Engineer: This site poses a problem of mixed chemistry: small and nonpolar residues lie among acidic and polar ones on a mostly helical surface. How does a nanobody cover the former without stranding the latter? The target is a transcription antitermination regulator from Mycobacterium.

Target sequence: MHHHHHHPHPRPGDHRSRREIDQAIGALMGIRRCSAEDALQEIAQAVHTTGIGIGGVSRALLDTVAGPAEPGAGPAHAHWATVLALPAREAPP

Starting nanobody: QVQLVESGGALVQPGGSLRLSCAASGFTVRNAVGRWYRQAPGKEREWVAGMLPGSGRTSYEDSVKGRFTISRDDARNTVYLQMNSLKPEDTAVYYCNVILQDEYWGQGTQVTVSS

A model of the two together, with the target as the first chain:
Amino acid sequence: MHHHHHHPHPRPGDHRSRREIDQAIGALMGIRRCSAEDALQEIAQAVHTTGIGIGGVSRALLDTVAGPAEPGAGPAHAHWATVLALPAREAPP
Amino acid sequence: QVQLVESGGALVQPGGSLRLSCAASGFTVRNAVGRWYRQAPGKEREWVAGMLPGSGRTSYEDSVKGRFTISRDDARNTVYLQMNSLKPEDTAVYYCNVILQDEYWGQGTQVTVSS
């Protein structure tokens, strides 16, 4: 007999995380002008780099794309602020 | 094809209010990261406000907090910037920006705050 804590279904935030992951892929594609595959690879690398799960990394990406990180933001926000380095962009001609 | 059309820019006295609109076609604004930027003459363009997809959580540049509000009307597929207590330093061309699998910019709308 084994002892374990069992969750037969994903934690309550899992559906929100999938939506946020898809949104993050789309946002990164827009910023990088890359494929969805490349965007997902970059998000996966951020998971590896930060140790934060893909849902948390995806939420932090969306926050960073929306605007400068708020004070006290965590390691995922710091990661994206560094690698995206999003200056104000000029309007298209 | 995606289009963003800003409107609502005007000449207004200090202390006045304006609402800018950014009407979108070719995609659903609810699914995009929405942003407003502004560019004053001779200055770099600066971020003003942002809004997340879905929930619509908002963020603002410090100098506009409490005066400006970004919002979204999903039925009209339109992003807004309500600007209150306008100051001369708010004078700029304001640009709507959205990101959903690509990045799109409007052509800009001029806001002039002058006595």
């Amino acid at each position: 007999m084994h002892h374990h804590h069992h969750h037969p279904h994903p934690r309550p935030g899992d559906h929100r995380s999938r939506r946020e992951i898809d949104q993050a892929i789309g946002a990164l594609m827009g910023i990088r002008r890359c494929s969805a595959e490349d965007a997902l690879q970059e998000i996966a690398q951020a998971v590896h780099t930060t140790g934060i799960g893909i849902g948390g990394v995806s939420r932090a990406l969306l926050d960073t794309v929306a605007g400068p990180a708020e004070p006290g933001a965590g390691p995922a926000h710091a990661h994206w602020a560094t690698v995206l380095a999003l200056p104000a962009r000029e309007a298209p001609p | 094809q995606v289009q963003l059309v800003e409107s609502g820019g005007a000449l207004v006295q200090p202390g006045g209010s304006l609402r800018l609109s950014c009407a979108a076609s070719g995609f659903t604004v609810r699914n995009a990261v929405g942003r407003w930027y502004r560019q004053a003459p001779g200055k770099e363009r600066e971020w003003v406000a942002g809004m997340l997809p879905g929930s619509g959580r908002t963020s603002y540049e410090d100098s506009v907090k409490g005066r400006f509000t970004i919002s979204r009307d999903d039925a009209r597929n339109t992003v807004y910037l309500q600007m209150n207590s306008l100051k001369p330093e708010d004078t700029a061309v304001y640009y709507c920006n959205v990101i959903l699998q690509d990045e799109y910019w409007g052509q800009g709308t001029q806001v002039t705050v002058s006595s």

Analyst: Every structure and binding outcome here is computed, not measured. Numbering runs sequentially along each chain, with no antibody scheme. The starting design, our first baseline, has no reliable predicted placement on the target.

Engineer: Take L52->M/L100->G, in the binder's CDR2 and CDR3, where neither leucine has assignable contacts. Would the model have this mutant hold on more firmly?

Analyst: No, less firmly. Its placement stays uncertain, so contacts offer no explanation, and neither replacement can be singled out.

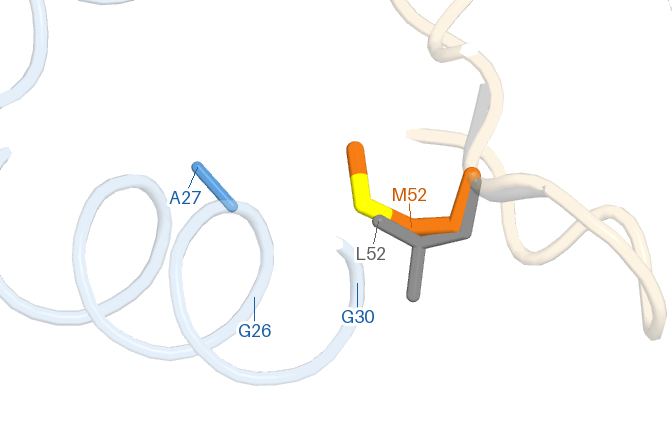
L52->M near target G26, A27 and G30, with the old binder laid onto the new pose; close-ups show old side chains in gray, new ones in orange and target residues in blue. In every panel, a dashed line is a polar contact in that particular model; some don't hold up in repeat predictions, and the text doesn't count them.

Engineer: Characterise the outcome of R57->M/I99->T, also in CDR2 and CDR3, with no known partners for either.

Analyst: Impaired binding is predicted, again without a trustworthy pose. The pair removes a charge and some nonpolar surface, and either loss might matter.

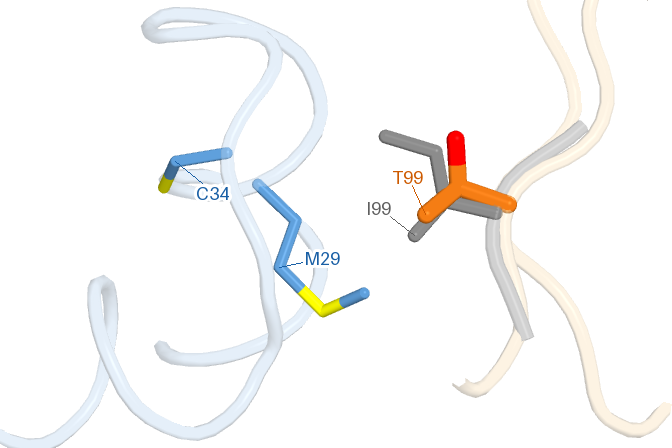
I99->T near target M29 and C34, with the old binder laid onto the new pose.

Engineer: Does V33->E/L52->Y, in CDR1 and CDR2, show enhanced affinity? The old contacts are likewise unknown.

Analyst: No, predicted affinity is diminished. The mutant finds no dependable position, leaving the effects of the new acid and the larger ring unresolved.

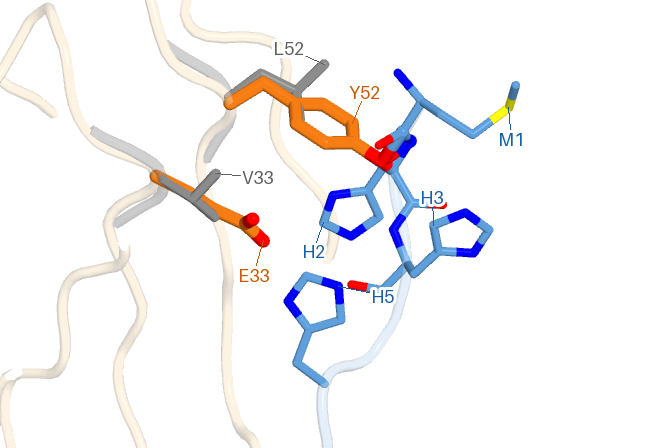
V33->E/L52->Y near target M1, H2, H3 and H5, with the old binder laid onto the new pose.

Engineer: Does L52->Y alone, from the same unplaced start, strengthen the hold?

Analyst: No, modelled binding gets weaker, with no firm pose to explain why. Tyrosine is thus unfavorable by itself, and the effect of V33->E remains open.

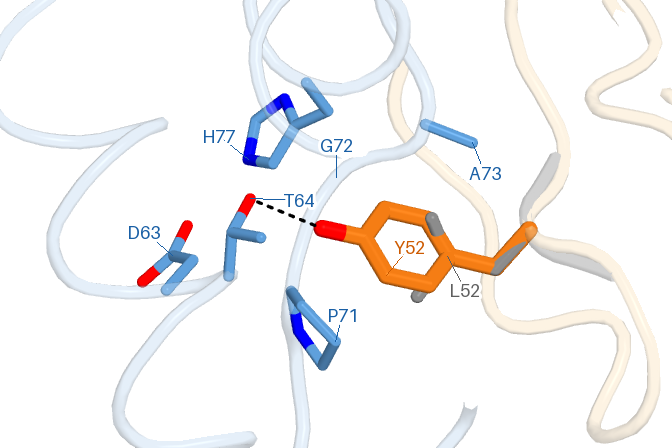
L52->Y near target D63, T64, P71 and H77, with the old binder laid onto the new pose.

Engineer: With L100->Y, at that CDR3 leucine without defined contacts, would the binder grip more firmly?

Analyst: Yes, far more firmly in the prediction, and this becomes the baseline. A credible pose appears, with binder Y100 resting on target G26. Glycine has no side chain and leaves the helix surface exposed, so a broad, flat ring probably covers it better than leucine can.

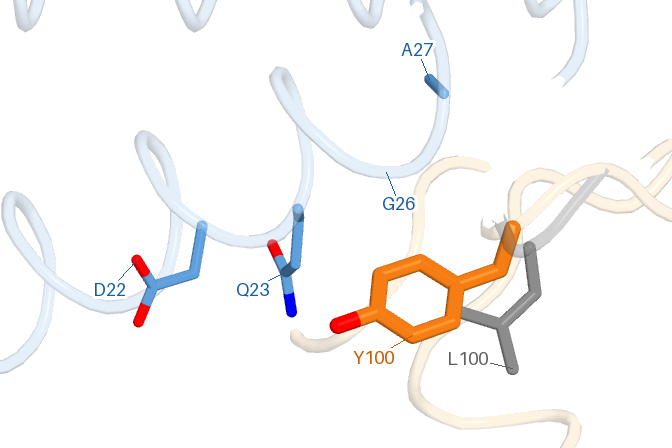
L100->Y with target D22, Q23, G26 and A27.

Engineer: Binder Q101, next door, makes a backbone-to-backbone hydrogen bond with target G26 and leans on M29. Characterise Q101->Y.

Analyst: Computed binding is impaired. Y101 lies against target G26 and M29, but its backbone hydrogen bond goes to G30 instead. A second ring may disturb how the loop sits along the helix.

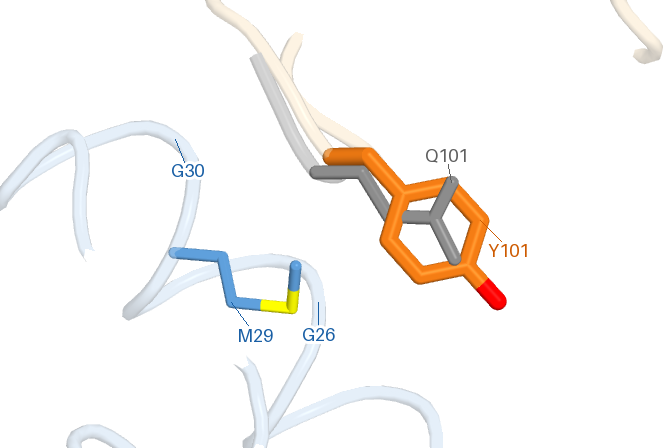
Q101->Y with target G26, M29 and G30.

Engineer: Does G54->D/Q101->F enhance affinity? Binder G54, in CDR2, only grazes target Q23, and Q101 meets G26 and M29 as before.

Analyst: No, it is predicted to diminish. D54 gains a salt bridge with target R19 and a hydrogen bond to Q23. F101 keeps the backbone bond and packs against G26 and M29, but binder Y100 loses its contact with G26. Neighboring rings may compete for that patch, although the effect of G54->D is not separable.

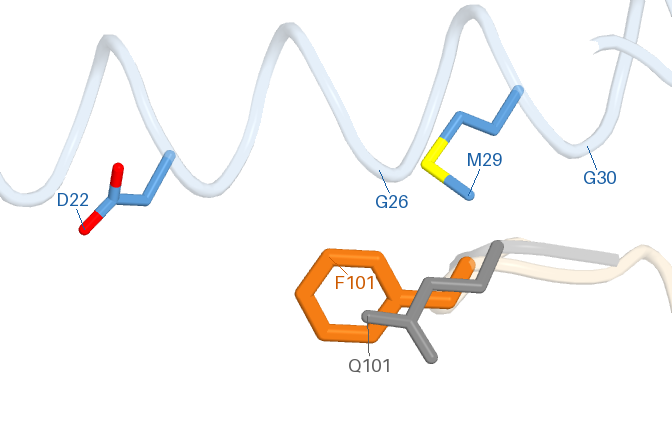
Q101->F with target D22, G26, M29 and G30.

Engineer: In CDR1, binder R35 hydrogen-bonds to the backbone of target V65 and sits against A66. Does R35->L strengthen binding?

Analyst: No, predicted binding gets much weaker, and the placement becomes unreliable. Leucine is shorter and its side chain cannot donate a hydrogen bond. Arginine probably serves an exposed backbone carbonyl near the end of the target helix.

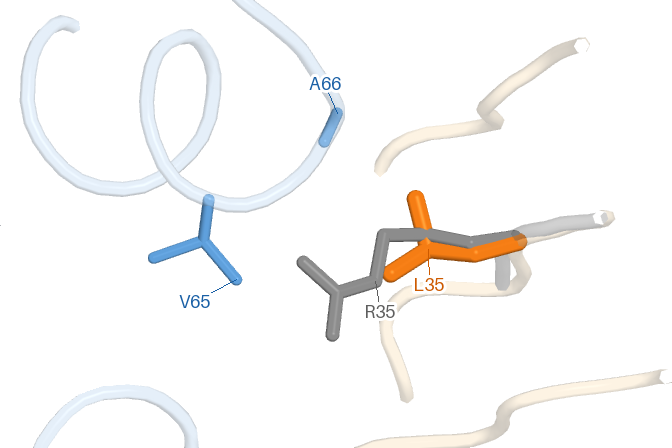
R35->L beside target V65 and A66, with the mutant laid onto the earlier design's pose.

Engineer: Given Q101->R, replacing the glutamine that meets target G26 and M29, would the hold be firmer?

Analyst: Yes, it is predicted to be firmer, giving a new baseline. R101 retains both contacts and adds a salt bridge with target D22, while binder Y100 now also packs against D22 and hydrogen-bonds to it. Unlike the rings tried here, a long, flexible side chain seems to reach the acid while leaving room for Y100.

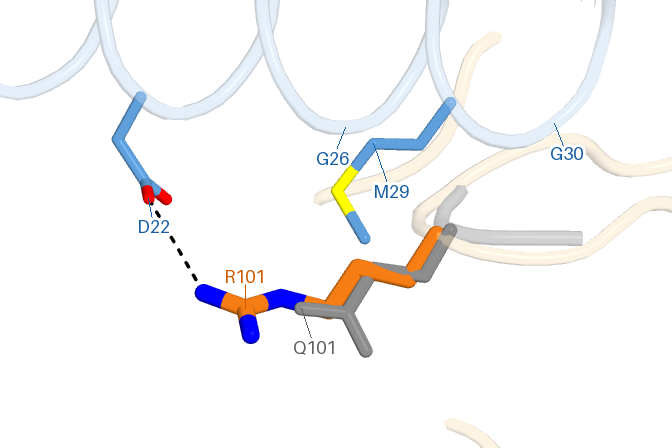
Q101->R with target D22, G26, M29 and G30.

Engineer: Characterise D102->R, at a CDR3 position that just brushes target G30.

Analyst: Modelled binding is essentially unchanged, so the baseline stays. R102 only brushes G30 too. Reversing the charge probably matters little without a close charged partner.

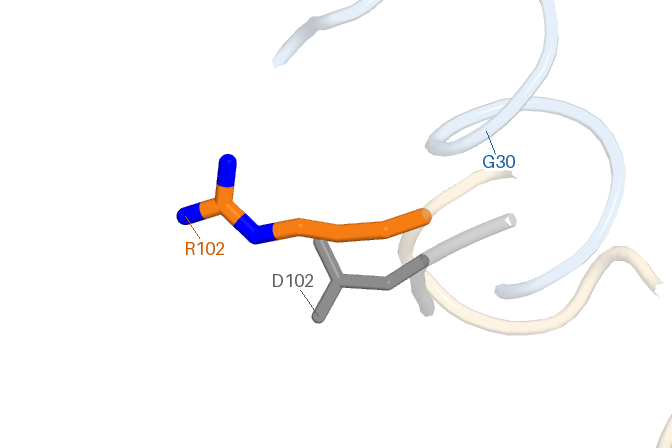
D102->R with target G30.

Engineer: Binder L52 nestles against target L62 and D63. Does L52->D show enhanced affinity?

Analyst: No, predicted affinity is greatly diminished, and no convincing pose remains. Aspartate would take nonpolar cover from L62 and put a negative charge beside D63. Since the earlier mutants carrying methionine or tyrosine also fall short, leucine's size and shape may count along with its hydrophobicity.

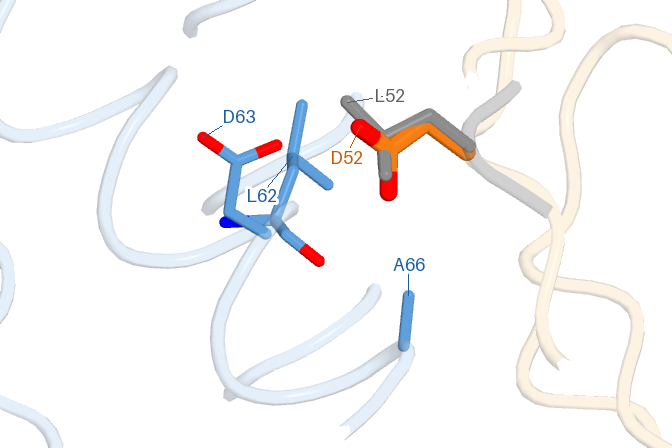
L52->D beside target L62, D63 and A66, with the mutant laid onto the earlier design's pose.

Engineer: Does M51->S/D102->R strengthen the hold? Binder M51, in CDR2, has only a glancing contact with target A66, as D102 does with G30.

Analyst: Yes, it strengthens predicted binding, and both replacements enter the baseline. Their own contacts stay marginal. Elsewhere, binder N31 gains packing on target Q23, and binder R35 on V65. Binder P53 leaves target L62, binder I99 leaves A27, and the R101 salt bridge to D22 disappears.

Since D102->R alone is neutral, M51->S is implicated, by itself or through the combination. A smaller side chain may let the loops resettle, but the contacts do not clearly explain the gain.

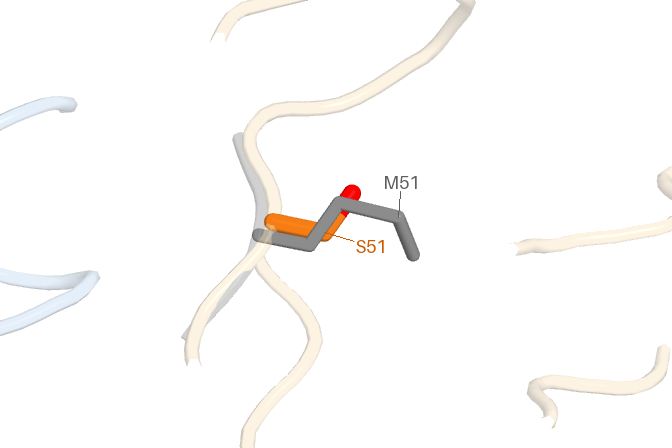
M51->S, with no target residue close enough to be drawn.

Engineer: With S59->N, where the CDR2 serine skims target A66 and G67, would the binder hold more firmly?

Analyst: No, about as firmly as before in the model, and serine stays. N59 skims target P68 and E70 instead, and binder W105 picks up contact with target P92. Trading one small polar residue for another at the rim apparently changes little.

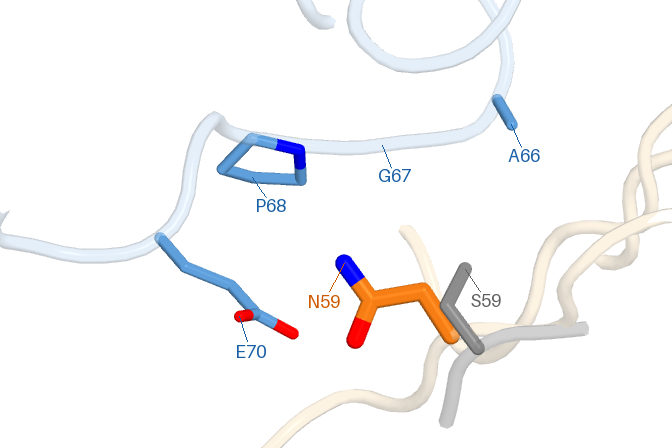
S59->N with target A66, G67, P68 and E70.

Engineer: Characterise R35->L on this baseline, where the arginine packs against both target V65 and A66 and bonds to the V65 backbone.

Analyst: Predicted binding is severely impaired, and the pose again becomes uncertain. The same result on both backgrounds suggests that a nonpolar side chain cannot replace arginine's reach and hydrogen bonding.

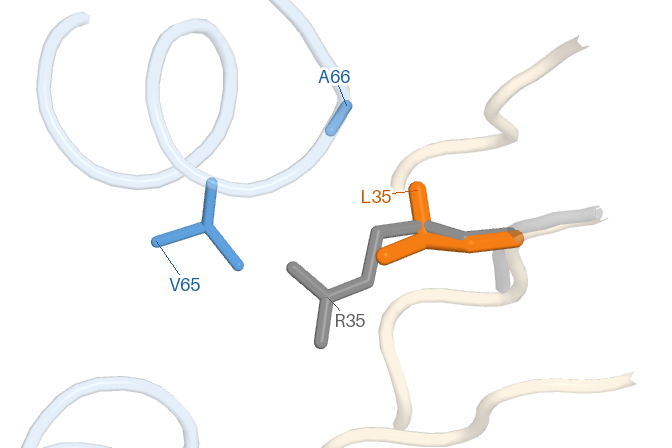
R35->L beside target V65 and A66, with the mutant laid onto the earlier design's pose.

Engineer: Binder P53, in CDR2, rests on target Q23. Does P53->R enhance affinity?

Analyst: No, computed affinity drops sharply. R53 comes close to target R19, the pose shifts, and binder N31 loses its hydrogen bond and packing with Q23. Repulsion between the arginines is a likely cause, and losing proline's rigidity may contribute.

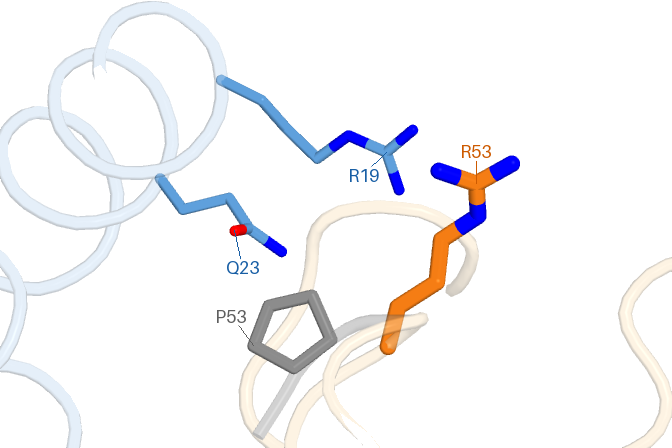
P53->R with target R19 and Q23.

Engineer: Binder R57 forms a salt bridge with target D63. Does R57->Y strengthen binding?

Analyst: No, it is predicted to get far weaker. The nanobody adopts a different pose, with Y57 against target Q23, L62 and A66. That packing apparently cannot make up for the charge pair, which may help orient the binder. The earlier mutant carrying R57->M fits this reading, though it also changes I99.

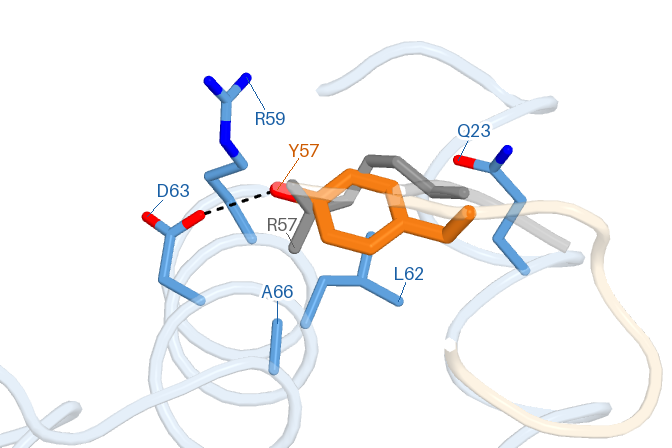
R57->Y with target Q23, R59, L62, D63 and A66, with the old binder laid onto the new pose.

Engineer: Which design comes out best overall?

Analyst: The one carrying M51->S/L100->Y/Q101->R/D102->R. It is predicted to bind far better than the start, with a confidently modelled interface.

Final nanobody: QVQLVESGGALVQPGGSLRLSCAASGFTVRNAVGRWYRQAPGKEREWVAGSLPGSGRTSYEDSVKGRFTISRDDARNTVYLQMNSLKPEDTAVYYCNVIYRREYWGQGTQVTVSS

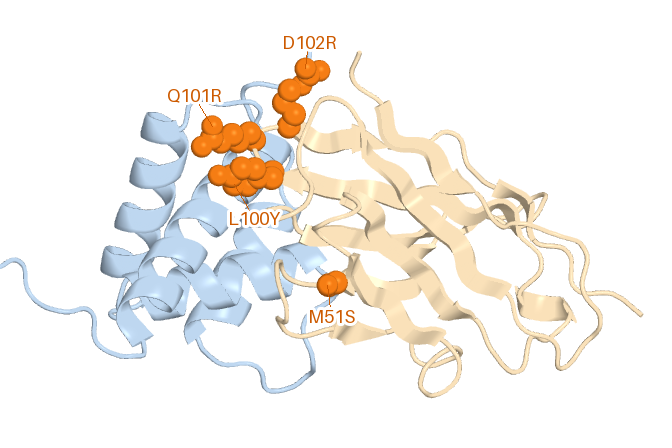
The whole final complex, with the target pale blue, the binder pale orange and side chains that differ from the start as orange spheres.

Engineer: What does this target want from a binder?

Analyst: On one helix, the predictions favor a flat aromatic at binder position 100, covering target G26, D22 and Q23. Beside it they favor arginine at 101, packing on target M29 and bonding backbone to backbone with G26; its salt bridge appears dispensable. Binder I99 covers target G30 and I31, while binder N31 and P53 meet Q23.

On the other helix, they favor binder R35 bonding to the target V65 backbone, leucine at 52 against target L62, and binder R57 paired with target D63. Binder V33 adds nonpolar contact with target V65 and A66, and framework W47 bonds to the A66 backbone and covers A66 through P68, though neither is tested alone. Serine is favored at binder position 51, at least alongside R102, while 59 and 102 tolerate the replacements tried.

The predictions argue against a second ring at binder position 101, an acid or a bulky ring at 52, a positive charge at 53 near target R19, and trading either R35 or R57 for packing alone.